# Designing a minibinder against a Bacillota nucleotidyltransferase domain

This site asks a binder to cover exposed aromatic and aliphatic side chains while accommodating the charged groups among them. Burying the former can be favorable, but stripping water from the latter is costly unless they find partners. The target is a nucleotidyltransferase domain-containing protein from Bacillota, and the binder is a helical protein of 80 residues.

Target sequence: MNEKTALLDALRDGIVRLCAPCRIYVFNQKSSPSGEVTAVKLCVIVPGGDPRETESRLYVQLESDLPFDLLVYTQEEWDRLLQTRLSFARHIRETGRLLYAAD

Starting binder: SNKELKKLVKELKEQVKIFEKLKKKGKDDSPEGKEVIEKLIEIMERIAKLDFKPLQALVAQVDSEIIQKAALKVYIKVYQ

Modelled complex:
């Protein structure tokens, strides 16, 4: 276990438990000079449901010492946005870091 | 803030229509076209700070690479 990513690993595991996502990307990360993660922005792709409700539920139920922001998309929304060549979804996929992928 | 968001979305749609008319006249790269793009960016920044997703949905329907590029720069700037 990497001490520098321990808070991020816990946040990832919490998101996985609460909404069973397809994928999680990190699209923005702040780190200390010593390499510790100090804030993140995450894109969470879920199989279905209402992504606004899921986003709210995650903000209410996640217990994290790491400051975070979430963008929650359904897989269907995500796939649709990827069809636009200059979309933020493509930007996240191309420049972000894959934190989690379901089997 | 829902009231402000709806007003800004309406303003954005109006400026998109203005730009599309300029594009049909070949004036998208004119001073008038550039001024509309600057206005679009200003509106998009205000929308993105309130609610990112309505901006994404609207831009996905616009068939203009210039507007799509402007929106992408806004997304990146807001989420830095």

All structures here are predicted, and every binding outcome is computed from them rather than measured. Each mutant is built on the baseline, the best design so far, and its mutations are dropped unless it is predicted to do better. Mutated positions belong to the binder, and the residues they contact belong to the target.

## 1. Y75M

Tyr75, in the binder's fourth helix, packs against target Phe88. Y75M is predicted to improve binding and becomes the baseline. Methionine keeps that contact and binder Ile76 also reaches Phe88, although binder Lys53 loses its salt bridge to Glu77. A flexible, nonpolar side chain may settle against the ring more easily.

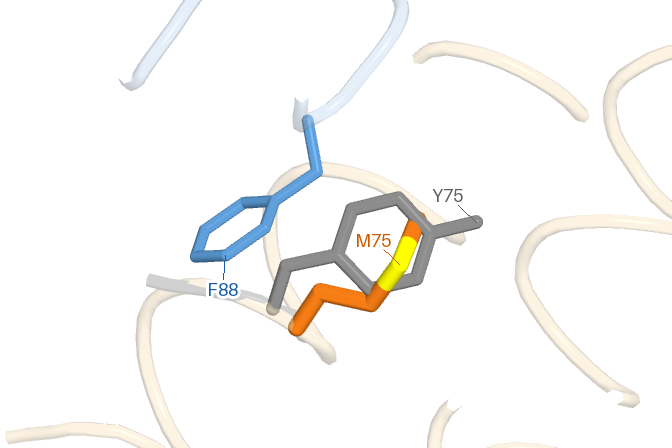
Y75M beside target Phe88, with the old side chain gray, the new one orange and target residues blue. In every panel, a dashed line is a polar contact in that particular model; the text goes by what most predictions agree on, which may be fewer bonds.

## 2. Q56D, K69E

Gln56, in the third helix, hydrogen-bonds to Tyr73 and packs against it and Leu81, while Lys69, in the fourth, rests on Leu86. Calculations indicate that this pair strongly favors complex formation, and both mutations join the baseline.

Asp56 keeps the same partners, and Glu69 only grazes Leu86. The Lys53 salt bridge returns, and binder Val59 meets Ser87. Added negative charge may suit a site bearing Arg52 and Arg85, but neither mutation can be credited separately.

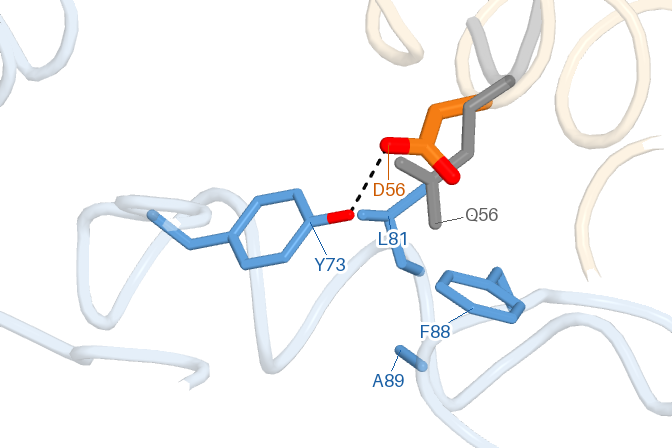
Q56D with target Tyr73, Leu81, Phe88 and Ala89.

## 3. Q68R, E69D

In the fourth helix, Gln68 lies against Leu86 and Glu69 brushes it. In predicted binding, this mutant is a large step backward. Arg68 still covers Leu86 but brings positive charge close to target Arg85, a plausible source of repulsion. Asp69 remains marginal, and binder Glu65 and Ile76 lose contact with Leu86 and Phe88, respectively.

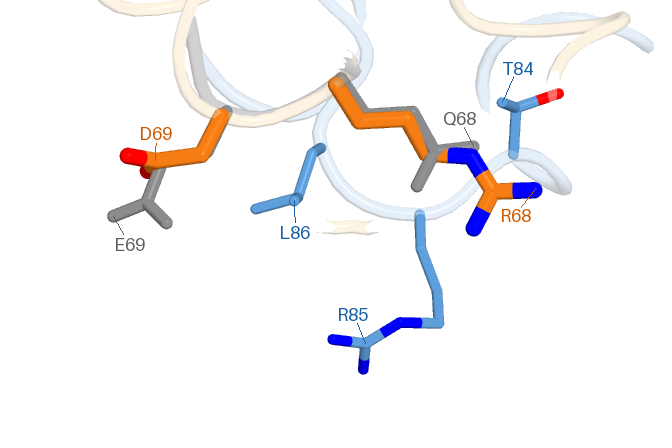
Q68R and E69D with target Thr84, Arg85 and Leu86.

## 4. D56A, E65D, L72T, I76F

Asp56 hydrogen-bonds to Tyr73 and Glu65 pairs with Arg85. Further along the fourth helix, Leu72 and Ile76 cover Phe88 and His91, with Leu72 also touching Leu86. The bottom line is much poorer predicted binding. No reliable pose emerges, so blaming lost polar contacts or disturbed packing would be conjecture.

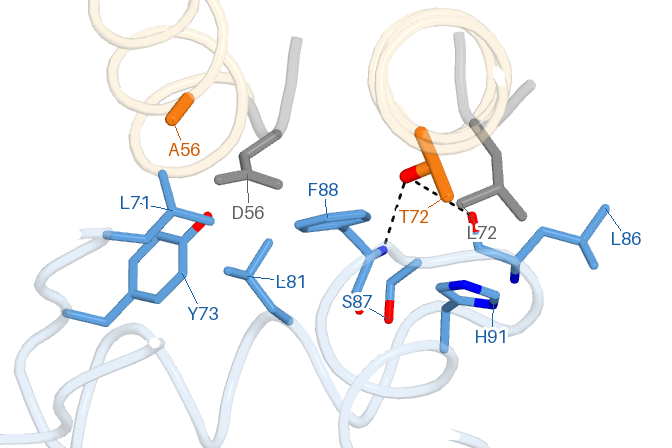
L72T and D56A with target residues including Tyr73, Leu86, Phe88 and His91.

## 5. K25E

Lys25, in the first helix, has no lasting contact with the target. Under K25E, predicted affinity holds steady, and the baseline stays. Glu25 likewise touches nothing, though binder Glu69 settles onto Leu86. This charge is probably too remote to matter.

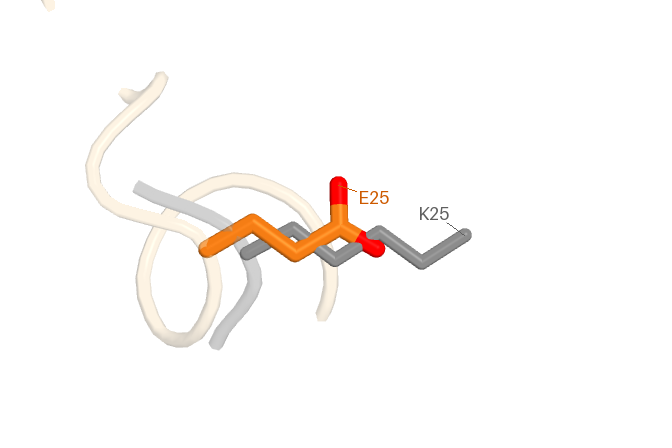
K25E, with no target residue close enough to draw.

## 6. D51M, K53G, V59S, A60I

Asp51, in a loop, forms a salt bridge with target Arg52. In the third helix, Lys53 packs against Arg52 and Tyr73, hydrogen-bonds to the Val72 backbone and pairs with Glu77. Val59 touches Ser87, and Ala60 skims Leu81 and Thr84. This mutant is predicted to reduce binding sharply.

Met51 merely leans on Arg52, and Gly53 loses all steady contact. Ser59 bonds to the Leu86 backbone, Ile60 reaches Leu81, and binder Asp56 bonds to the backbone of Phe88 and Ala89. These gains apparently cannot replace the lost charge pairs.

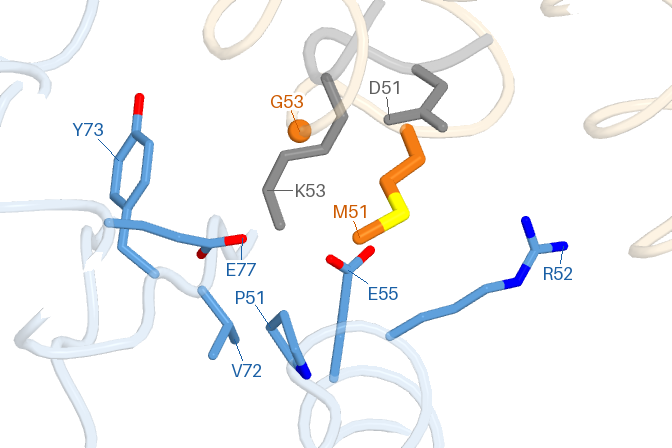
K53G and D51M with target residues including Arg52, Val72, Tyr73 and Glu77.

## 7. K53R, V59I, E65D, E69A

Lys53 and Glu65 form salt bridges with Glu77 and Arg85, respectively, while Val59 touches Ser87 and Glu69 grazes Leu86. Calculations indicate that these mutations strongly disfavor the complex.

Arg53 pairs with target Glu55 instead and sits close to the like charge of Arg52. The shorter Asp65 misses Arg85, and binder Phe52 trades Phe88 for Tyr73. Ile59 and Ala69 change little. Conserving charge seems insufficient when reach and shape differ.

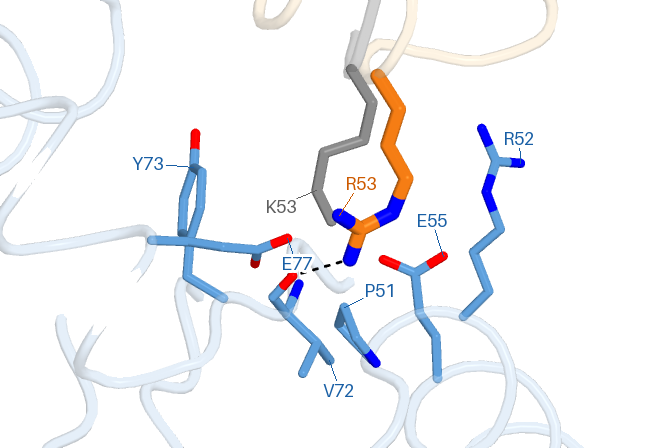
K53R with target residues including Arg52, Glu55, Val72 and Glu77.

## 8. I76L, Y79K

Near the end of the fourth helix, Ile76 contacts Phe88 and His91, and Tyr79 lies among Phe27, Lys41, Leu71 and Phe88. For predicted binding, the pair is a major setback. Leu76 keeps its partners. Lys79 gains a salt bridge to target Asp69 but leaves Lys41 and Leu71, and its charge may sit poorly beside the aromatic rings.

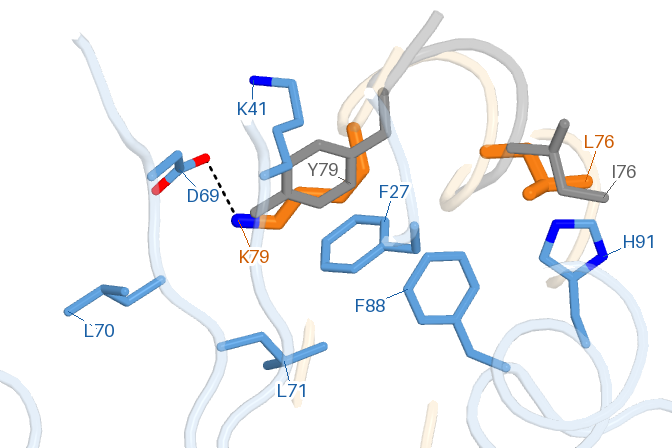
Y79K and I76L with target residues including Phe27, Asp69, Phe88 and His91.

## 9. D56A, E65R

Asp56 bonds to Tyr73, and Glu65 pairs with Arg85 while touching Leu86. The net prediction is far poorer binding, with no trustworthy pose. Alanine cannot make the side-chain hydrogen bond and arginine might repel Arg85, but these explanations rest on chemistry alone.

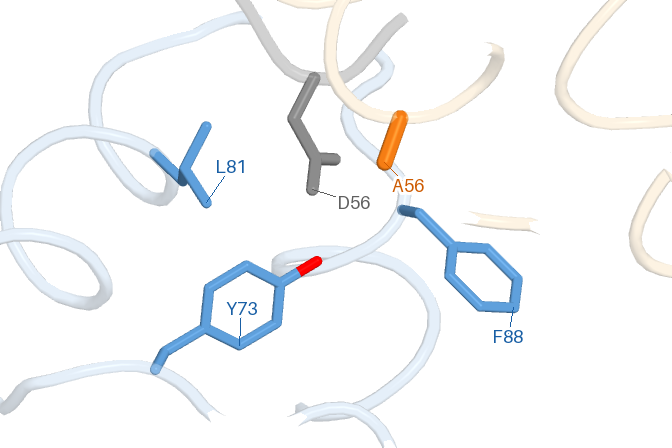
D56A with target Tyr73, Leu81 and Phe88.

## 10. D56M, E69A, M75Q, Y79D

Asp56 engages Tyr73, Glu69 brushes Leu86, and Met75 and Tyr79 both touch Phe88. Predicted affinity drops steeply, and the binder cannot be placed with confidence. Losing the Tyr73 hydrogen bond or putting a carboxylate near Phe88 could each contribute.

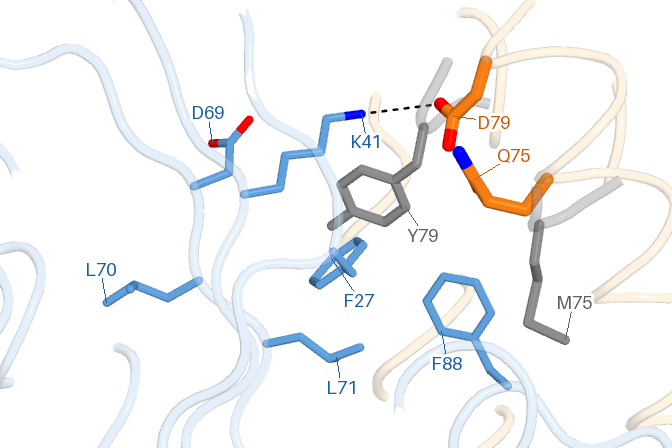
Y79D and M75Q with target residues including Phe27, Leu71 and Phe88.

## 11. D51E, F52R, K53H, Q80E

Asp51 and Lys53 form salt bridges on either side of Phe52, which packs against Leu71 and Phe88. The terminal Gln80 just reaches target Asn28. This mutant is expected to weaken binding greatly.

Glu51 retains its salt bridge. The binder's new Arg52 abandons the hydrophobic patch for target Asp69, His53 loses Glu77 and the Val72 backbone, and Glu80 makes no steady contact. Binder Pro54 reaches Leu71 and Tyr73, but apparently does not compensate.

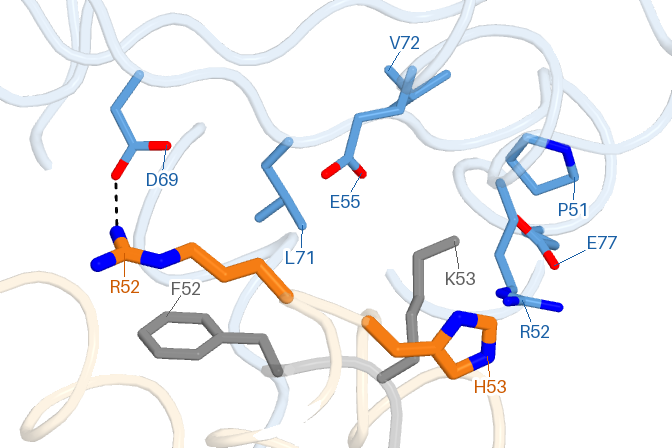
K53H and F52R with target residues including Arg52, Asp69, Leu71 and Glu77.

## 12. E65Q, Q80G

Glu65 pairs with Arg85 and rests on Leu86, while Gln80 grazes Asn28. Calculations put this mutant at a heavy disadvantage in forming the complex. Gln65 offers Arg85 only a hydrogen bond and leaves Leu86. Gly80 bonds to Asn28 through its backbone, and binder Tyr79 loses Lys41. The missing charge is a likely cause, though glycine may also loosen the helix end.

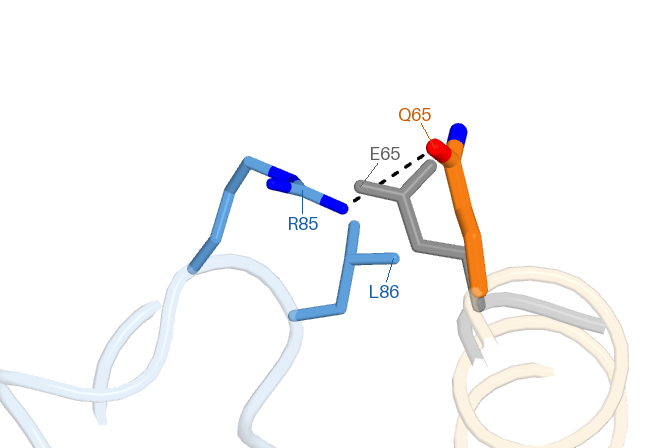
E65Q with target Arg85 and Leu86.

## 13. V59Q, Q68Y

Val59 and Gln68 rest on Ser87 and Leu86, respectively, in a target loop. In modelled binding, this mutant falls far behind the baseline. Larger side chains might crowd the loop, but the pose is too uncertain to show it.

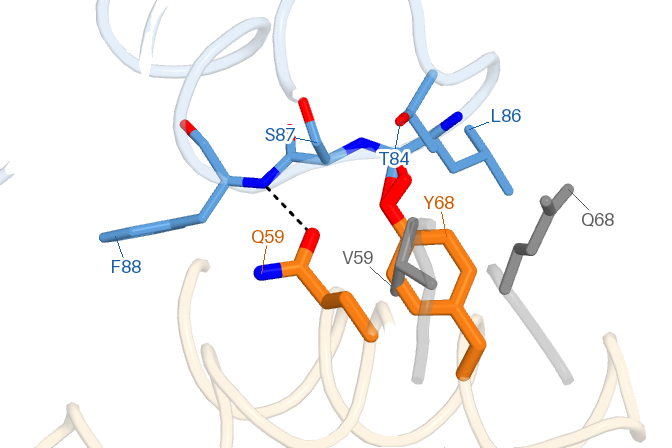
V59Q and Q68Y with target Thr84, Leu86, Ser87 and Phe88.

## 14. D51E, E65D, I76T, Y79V

Asp51 and Glu65 pair with target arginines, while Ile76 and Tyr79 cover the surface around Phe88. The upshot is much poorer predicted binding.

Both salt bridges survive, but Thr76 scarcely reaches Phe88 and His91, and Val79 gives up Leu71 while gaining Asn28. Binder Asp56 shifts its packing from Tyr73 to Phe88, and Leu72 leaves Leu86. Thinner hydrophobic coverage may be responsible.

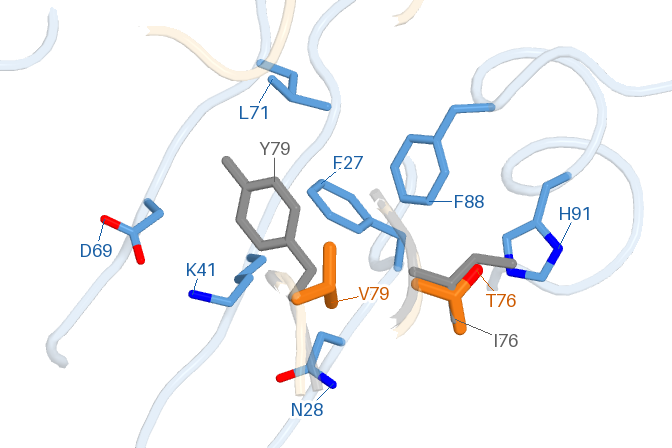
Y79V and I76T with target residues including Phe27, Leu71, Phe88 and His91.

## 15. V59T, L72M

Val59 touches Ser87, and Leu72 sits against Leu86, Phe88 and His91. Computed affinity falls sharply, and no dependable pose is found. These modest substitutions may disturb a close fit, but there are no reliable contacts to confirm that.

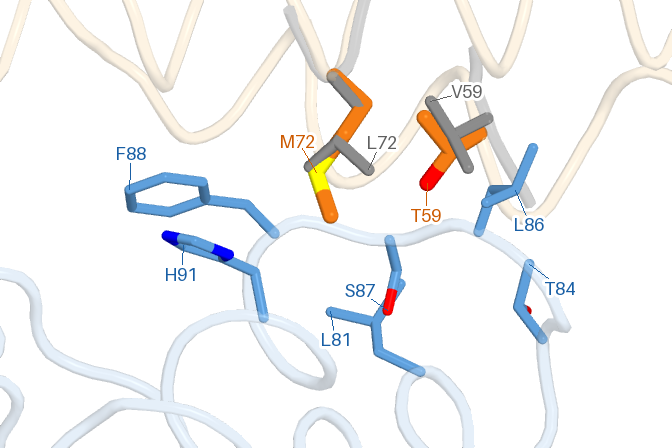
L72M and V59T with target residues including Leu86, Ser87, Phe88 and His91.

## 16. Q61E

Gln61, in the third helix, makes no persistent target contact. Q61E does essentially nothing to predicted binding and is not kept. Glu61 also stays clear of the target, while binder Glu69 rests on Leu86. Extra negative charge alone appears to be insufficient.

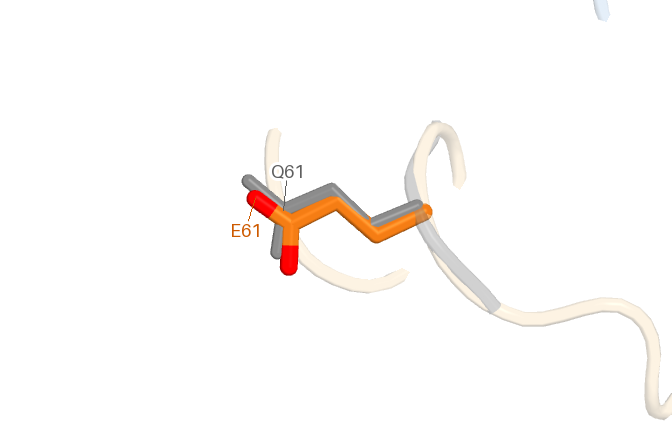
Q61E, with no target residue near enough to show.

## 17. F19Y, D51N, M75F, Y79N

Phe19, in the first helix, has no steady target contact. Asp51 pairs with Arg52, Met75 touches Phe88, and Tyr79 spans Phe27, Lys41, Leu71 and Phe88. Calculations indicate that this mutant disfavors complex formation.

Phe75 spreads across Phe27, Leu71, Phe88, His91 and Ile92, and Tyr19 stays off the target. Asn51 loses the salt bridge, while Asn79 leaves Leu71 and Phe88 but bonds to Asn28 through its backbone. The broader packing at 75 seemingly does not offset those losses.

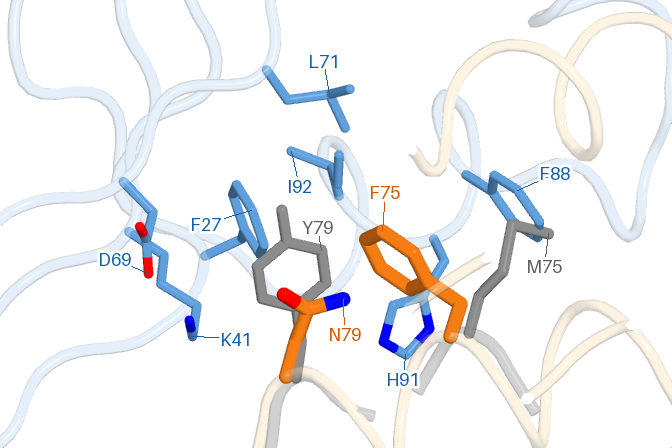
Y79N and M75F with target residues including Phe27, Leu71, Phe88 and Ile92.

## 18. K25E, D28E, K34Q, Y79Q

Lys25, loop residue Asp28 and second-helix Lys34 lack steady target contacts, whereas Tyr79 touches Phe27, Lys41, Leu71 and Phe88. In predicted binding, this mutant improves on the baseline, and all its mutations are kept.

Gln79 retains Phe27 and Phe88, gives up Lys41 and Leu71, and hydrogen-bonds to target Asn28. Binder Ile76 loses Phe88, and the other mutated residues remain out of contact. Glutamine may combine enough length for packing with a useful amide, although its contribution is not isolated.

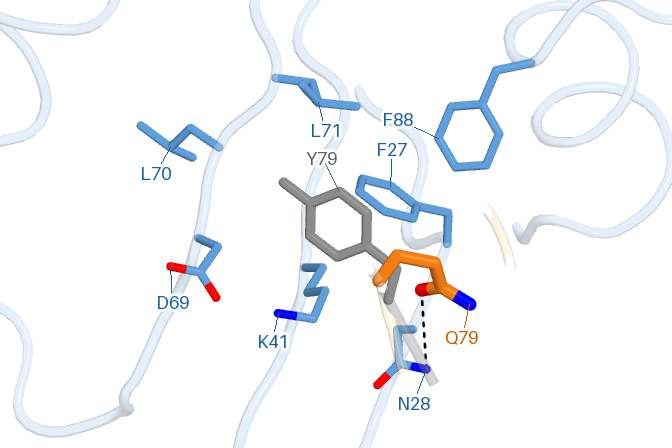
Y79Q with target residues including Phe27, Asn28, Lys41 and Phe88.

## What the target wants

Mutant 18 is the best design overall, with a confidently modelled interface and far better predicted binding than the start. It carries K25E, D28E, K34Q, Q56D, K69E, Y75M and Y79Q.

Final binder: SNKELKKLVKELKEQVKIFEKLKKEGKEDSPEGQEVIEKLIEIMERIAKLDFKPLDALVAQVDSEIIQEAALKVMIKVQQ

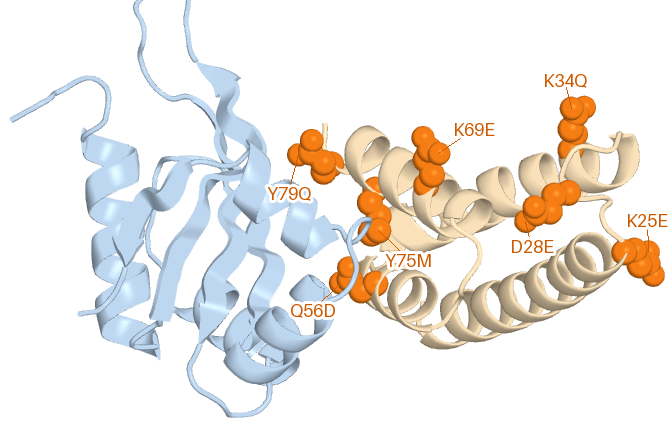
The final complex, with the target pale blue, the binder pale orange and side chains that differ from the start as orange spheres.

The predictions favor a nonpolar center, with binder Phe52, Leu72 and Met75 against target Phe88 and Ile76 against His91. Binder Val59 and Gln68 line the target's Leu86–Ser87 loop. At position 79, they favor an uncharged side chain long enough to reach Phe27 and Phe88, with glutamine also bonding to Asn28.

Around that center, they favor matched polar partners: binder Asp51 for target Arg52, Lys53 for Glu77 and the Val72 backbone, Asp56 for Tyr73, and Glu65 for Arg85.

They argue against breaking these pairs, placing positive charge near Arg85, putting charges at 52 or 79, and shrinking the side chains at 72 and 76. Most of this evidence comes from combined mutations, so each positional preference remains an inference.